An arginine at the start of a helix stands out in this binding site, its positive charge ringed by acidic side chains from an antibody Fv. It belongs to the target, a helix-turn-helix domain-containing protein from Ktedonobacterales. All structures and binding changes described here are computed predictions, and none has been checked by measurement.

Target sequence: MSQRRSDVVLAPVMQSGDVPLLLLTITQAAQRLNVSRSLLYDLVLSGEMVSIKIKKARRIPVAELEAFIQKQLQGGKDDE

Starting Fv: VH: QVQLQQSGAEVMKPGASVKISCKGTGYTFTDYNIEWVKQRPGHGLERIGEIEPYEGTTNYNEKFRGKATFTADKSSKTAYMQLSSLTSEDSAVYYCARDNFRFGSFDYWGQGTSVTVSS VL: DVLMTQTPLSLPVSLGDQASISCRSSQSYDGNDLNNSLEWYLQKPGQSPKLLIYKVSNRASGVPDRFSGSGSGTDFTLKISRVEAEDLGVYYCFQEYGSSMTFGGGTKLEIK

Binder residues carry H: or L: for the heavy or light chain and are numbered sequentially along each, while target residues, such as that arginine, Arg37, have no prefix. Each mutant is built from and compared with the reference, the best design so far.

For phenylalanine in place of L:Gly98, the model expects binding to fall. This CDR-L3 glycine makes a backbone-to-backbone hydrogen bond with Val35, and so close an approach may leave little room for a ring. The mutant has no reliable pose to confirm this, and the starting design remains the reference.

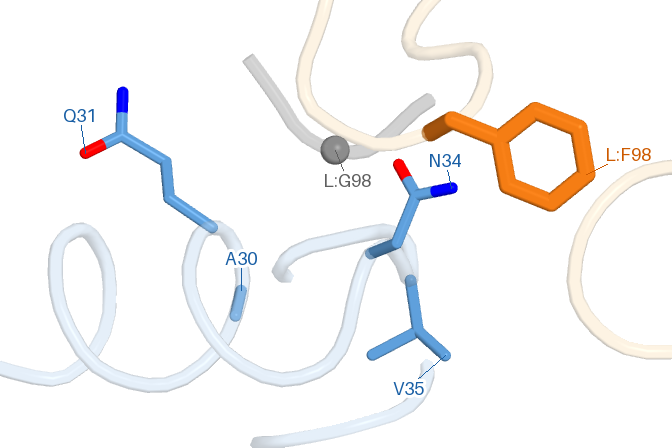
Phenylalanine (orange) in place of L:Gly98 (gray), with target residues Ala30, Gln31, Asn34 and Val35 in blue. Dashes in these pictures mark polar contacts in a single prediction; a bond that most other predictions lack is treated as absent in the text.

With histidine in place of H:Phe101 and arginine in place of L:Ser37, predicted binding is far worse than that of the reference. The CDR-H3 phenylalanine lies against Arg37 and Tyr41, while the CDR-L1 serine only grazes Ser36. A more polar ring or added positive charge could be responsible, but the mutant's placement is uncertain and the effects cannot be separated.

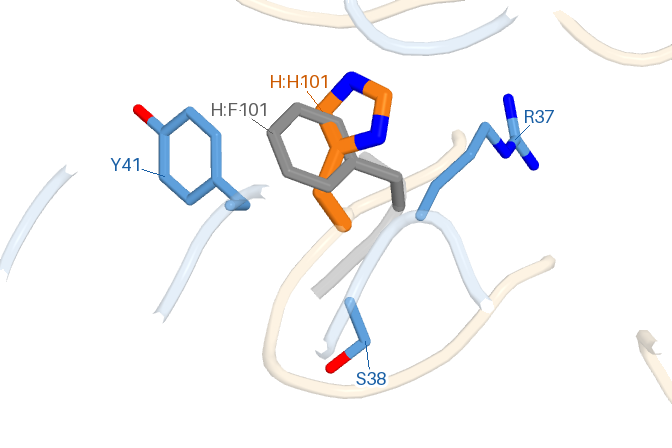
Histidine in place of H:Phe101, with Arg37, Ser38 and Tyr41.

With aspartate in place of H:Glu52 and leucine in place of H:Thr57, computed affinity decreases. In the reference, these CDR-H2 residues form a salt bridge with Arg59 and rest on Thr25, respectively. No dependable complex emerges for the mutant; the shorter acid may not reach, or leucine may crowd its neighbours.

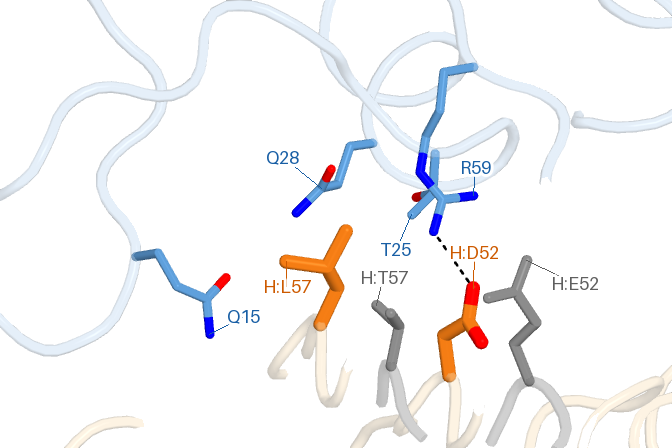
Aspartate in place of H:Glu52 and leucine in place of H:Thr57, with Gln15, Thr25, Gln28 and Arg59.

For lysine in place of L:Glu96, the model expects binding to fall sharply. This CDR-L3 glutamate sits against Ser36 and Arg37, pairing with the arginine's charge and hydrogen bonding to its backbone. Lysine probably turns attraction into repulsion, and the mutant cannot be placed with confidence.

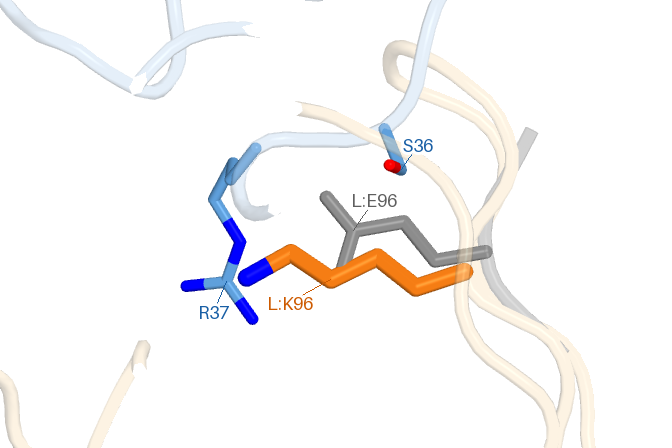
Lysine in place of L:Glu96, overlaid on the reference pose, with Ser36 and Arg37.

With methionine in place of H:Glu55, predicted binding is better than that of the reference. The CDR-H2 glutamate hardly reaches Ala57 and Arg59, whereas methionine settles against Ala57, and nearby H:Thr57 gains a hydrogen bond to Arg59. A nonpolar chain plausibly suits the alanine's methyl group better than a poorly paired charge does. This mutant becomes the reference.

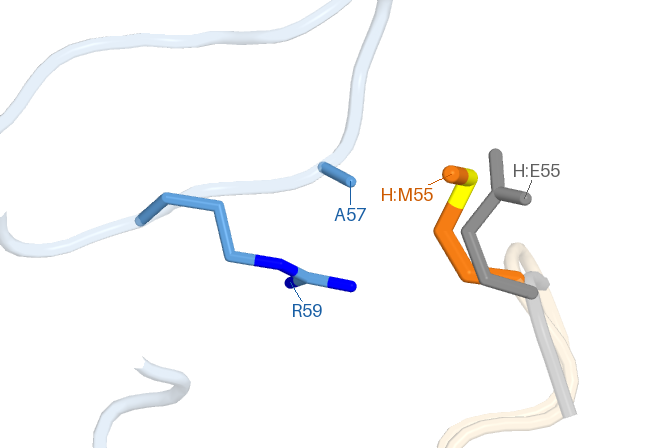
Methionine in place of H:Glu55, with Ala57 and Arg59.

With aspartate in place of L:Glu96, modelled affinity is maintained. The shorter acid gives up the Ser36 contact and the hydrogen bond to the Arg37 backbone, but keeps its packing and salt bridge with Arg37. Set beside the lysine result, this suggests that charge matters more than length here. The reference keeps glutamate.

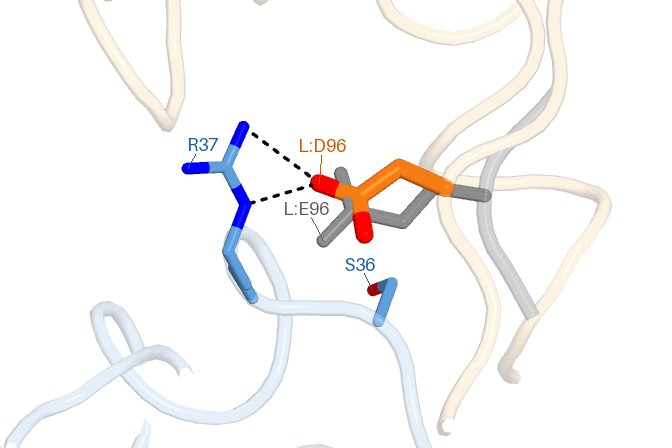
Aspartate in place of L:Glu96, with Ser36 and Arg37.

For valine in place of H:Glu52, the model expects a steep fall in binding. Short, branched and uncharged, valine cannot reproduce the salt bridge with Arg59. That loss is the likely cause, although no trustworthy pose is available to inspect.

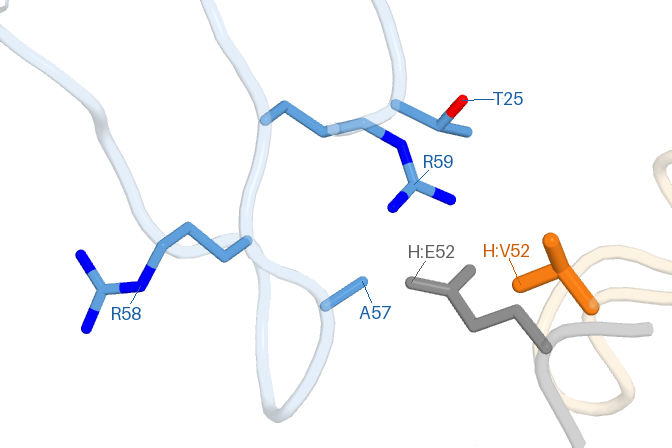
Valine in place of H:Glu52, with Thr25, Ala57, Arg58 and Arg59.

With serine in place of L:Tyr97, predicted binding is on par with that of the reference. The CDR-L3 tyrosine leans on Asn34, while serine only brushes Asn34 and Val35. A new contact between L:Asn36 and Leu39 may compensate, or the ring may simply contribute little. The mutation is not carried forward.

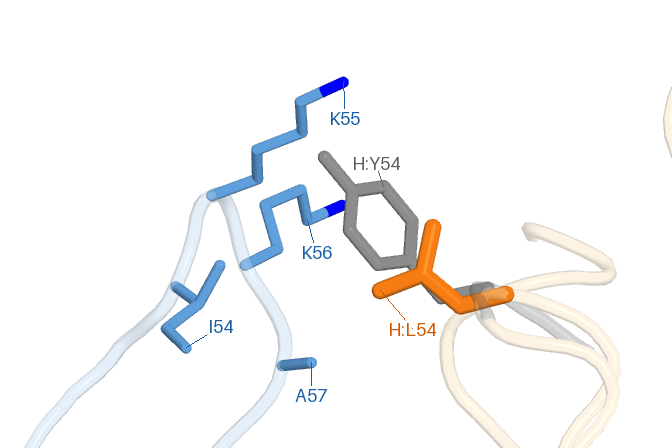
Leucine in place of H:Tyr54, with Ile54, Lys55, Lys56 and Ala57.

Correction of order: the serine mutant just described comes after the following one, and both face the same reference. With leucine in place of H:Tyr54 and serine in place of H:Thr58, computed affinity decreases. In CDR-H2, leucine still meets Lys56 and Ala57 but loses the tyrosine's contact with Lys55. The backbone hydrogen bond from H:Thr58 to Gln15 disappears, as does the bond from H:Asn59 to Gln31. Either mutation could be at fault, and neither is kept.

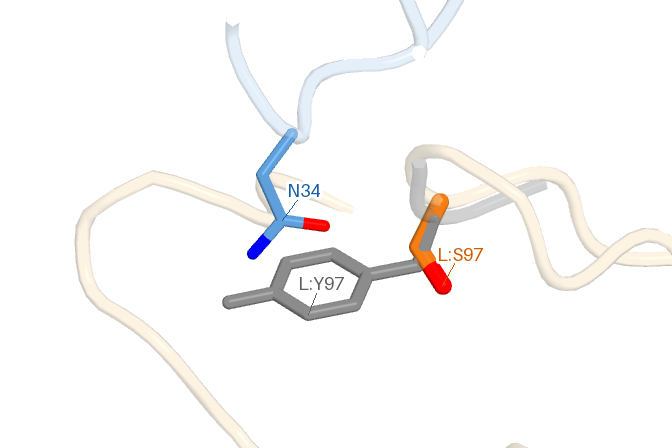
Serine in place of L:Tyr97, with Asn34.

For histidine in place of L:Met101, the model expects binding to hold. The CDR-L3 methionine lies against Arg37, whereas histidine only skims Thr27 and Arg37. L:Glu96 also loses its Ser36 contact and its bond to the Arg37 backbone, again suggesting that these are dispensable. Methionine stays.

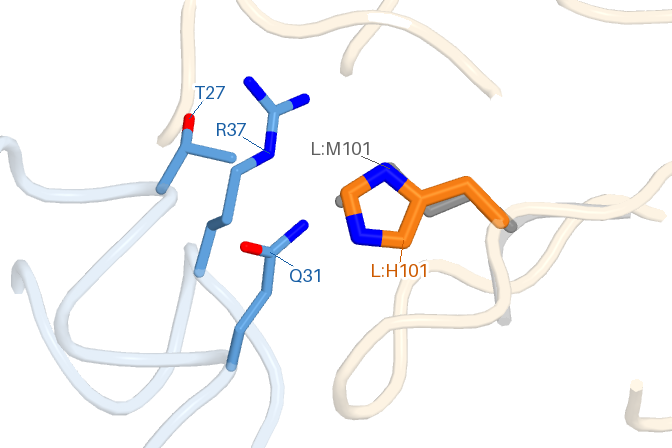
Histidine in place of L:Met101, with Thr27, Gln31 and Arg37.

With aspartate in place of H:Glu52, now on its own, predicted binding is far worse than that of the reference. The charge is unchanged and the chain just one carbon shorter, yet the model finds no convincing pose. The salt bridge to Arg59 appears to need glutamate's full reach.

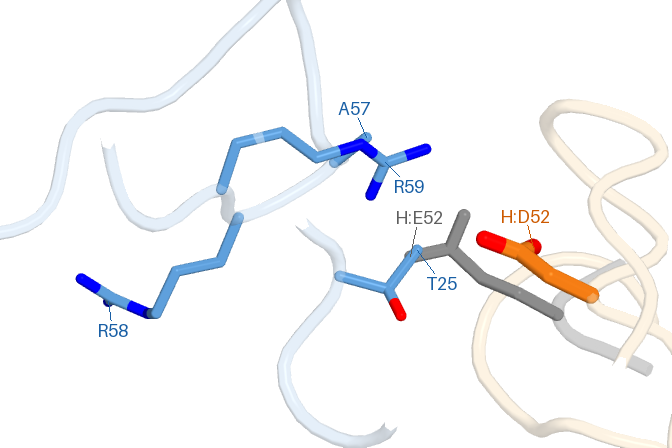
Aspartate in place of H:Glu52, with Thr25, Ala57, Arg58 and Arg59.

With tyrosine in place of H:Glu52 and asparagine in place of H:Thr57, computed affinity decreases greatly. Both original residues engage Arg59, and the threonine also touches Thr25. The mutant's pose is unresolved; losing glutamate fits the earlier results, but asparagine may add to the cost.

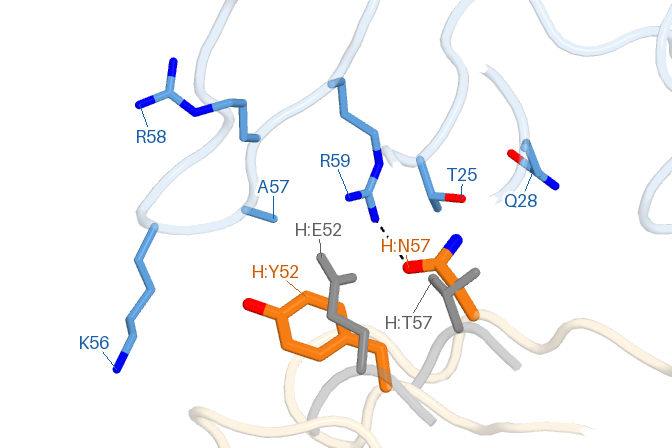
Tyrosine in place of H:Glu52 and asparagine in place of H:Thr57, with target residues including Thr25, Ala57 and Arg59.

For tyrosine in place of H:Glu35, the model expects binding to fall. This CDR-H1 position trades its salt bridge with Arg37 for a hydrogen bond and packing, while H:Arg102 loses its salt bridge with Asp42. The neutral contacts apparently do not repay the lost charge pairs.

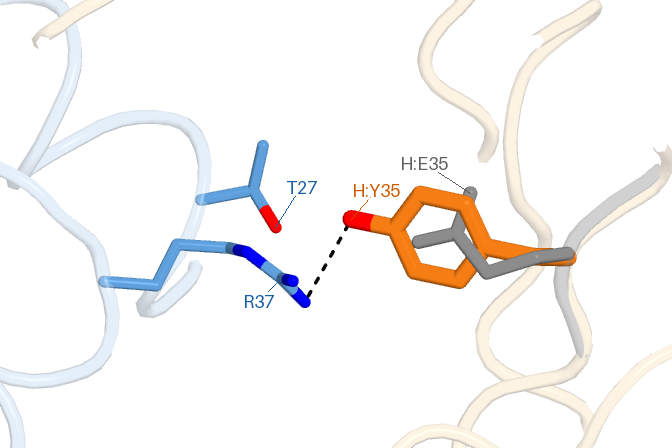
Tyrosine in place of H:Glu35, with Thr27 and Arg37.

With leucine in place of H:Thr30 and arginine in place of L:Lys55, predicted binding is worse than that of the reference. The CDR-H1 position has no lasting target contact before or after. In CDR-L2, lysine pairs with Asp42, but arginine merely grazes Ser38, and H:Arg102 exchanges contact with Leu45 for Ser38. The broken salt bridge is a plausible cause, though neither mutation is tested alone.

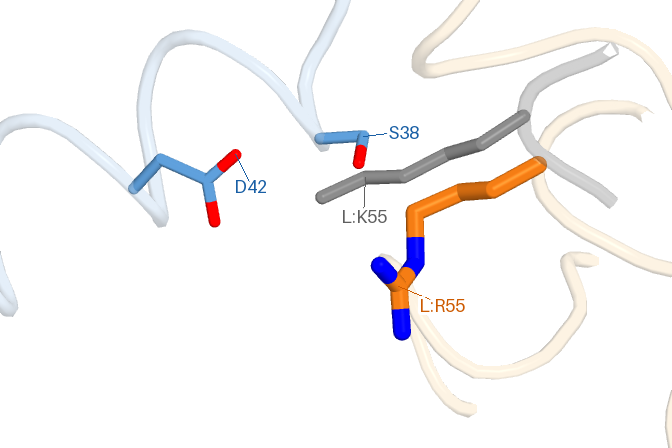
Arginine in place of L:Lys55, with Ser38 and Asp42.

With glutamate in place of H:Tyr54 and methionine in place of H:Phe101, modelled affinity increases. Glutamate lets go of Lys55 but stays against Lys56 and Ala57, and H:Thr30 gains a hydrogen bond to Lys56. Phenylalanine contacts Ile26 and Arg37 in the current reference, and methionine adds Tyr41. An acid may suit the lysine-bearing loop, and a flexible chain may fit the helices better, but the credit belongs to the pair. Both enter the reference.

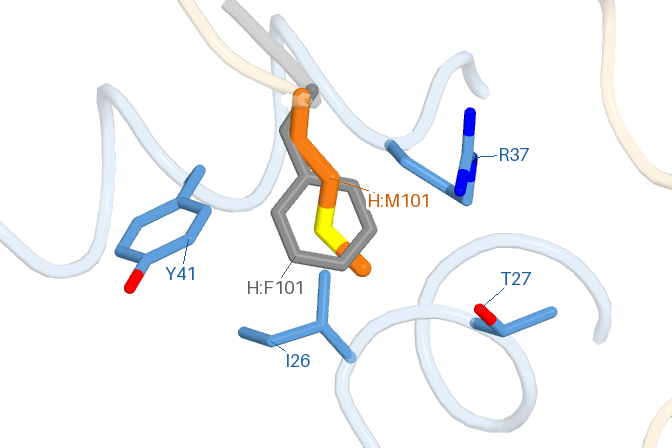
Methionine in place of H:Phe101, with Ile26, Thr27, Arg37 and Tyr41.

For phenylalanine in place of H:Asp99, the model expects binding to rise. This CDR-H3 position swaps a salt bridge with Arg37 for packing against it. With other acids still balancing the arginine, a ring may offer more through burial or a cation–π interaction. The gain comes even though H:Ser105 loses its hydrogen bond to Arg37, H:Arg102 leaves Leu45, and the positive framework residue H:Arg47 now lies near Arg37. The mutation is kept.

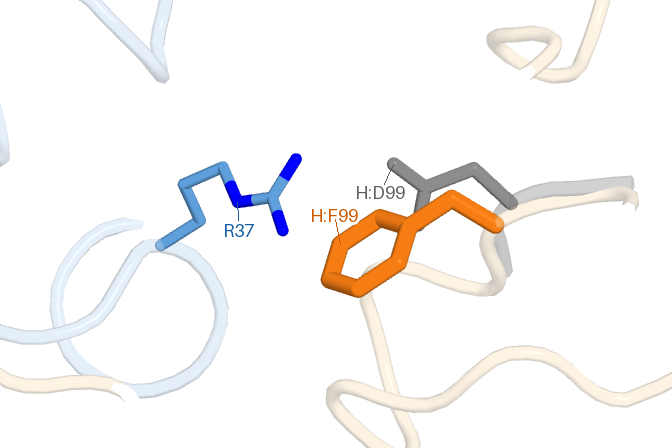
Phenylalanine in place of H:Asp99, with Arg37.

The best design overall carries H:Glu54, H:Met55, H:Phe99 and H:Met101 with an unchanged light chain, and is predicted to bind far better than the starting Fv.

Final Fv: VH: QVQLQQSGAEVMKPGASVKISCKGTGYTFTDYNIEWVKQRPGHGLERIGEIEPEMGTTNYNEKFRGKATFTADKSSKTAYMQLSSLTSEDSAVYYCARFNMRFGSFDYWGQGTSVTVSS VL: DVLMTQTPLSLPVSLGDQASISCRSSQSYDGNDLNNSLEWYLQKPGQSPKLLIYKVSNRASGVPDRFSGSGSGTDFTLKISRVEAEDLGVYYCFQEYGSSMTFGGGTKLEIK

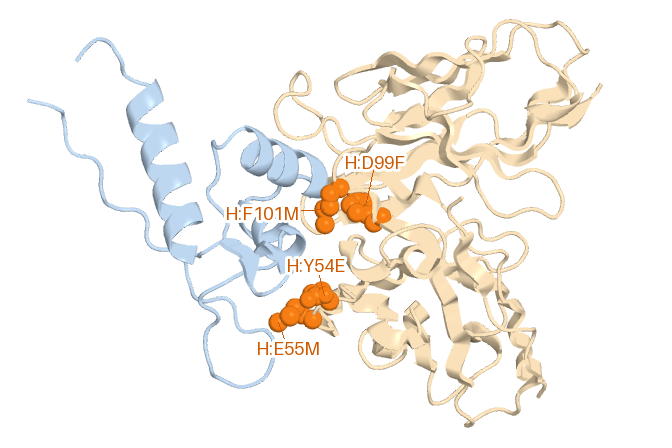
The final complex, with the target pale blue, the binder pale orange and the side chains that differ from the start as orange spheres.

The predictions favor a binder that surrounds Arg37 with both acids (H:Glu35, H:Glu50, and glutamate or aspartate at L:96) and nonpolar packing (H:Phe99 and H:Met101). They also favor a full-length glutamate at H:52 for Arg59, methionine at H:55 against Ala57, glycine at L:98 beside Val35 and, less certainly, lysine at L:55 for Asp42. L:Tyr97 and L:Met101 appear more forgiving. The changes to avoid are shortening or neutralizing H:Glu52, making L:96 positive, and putting a bulky ring at L:98 or H:35.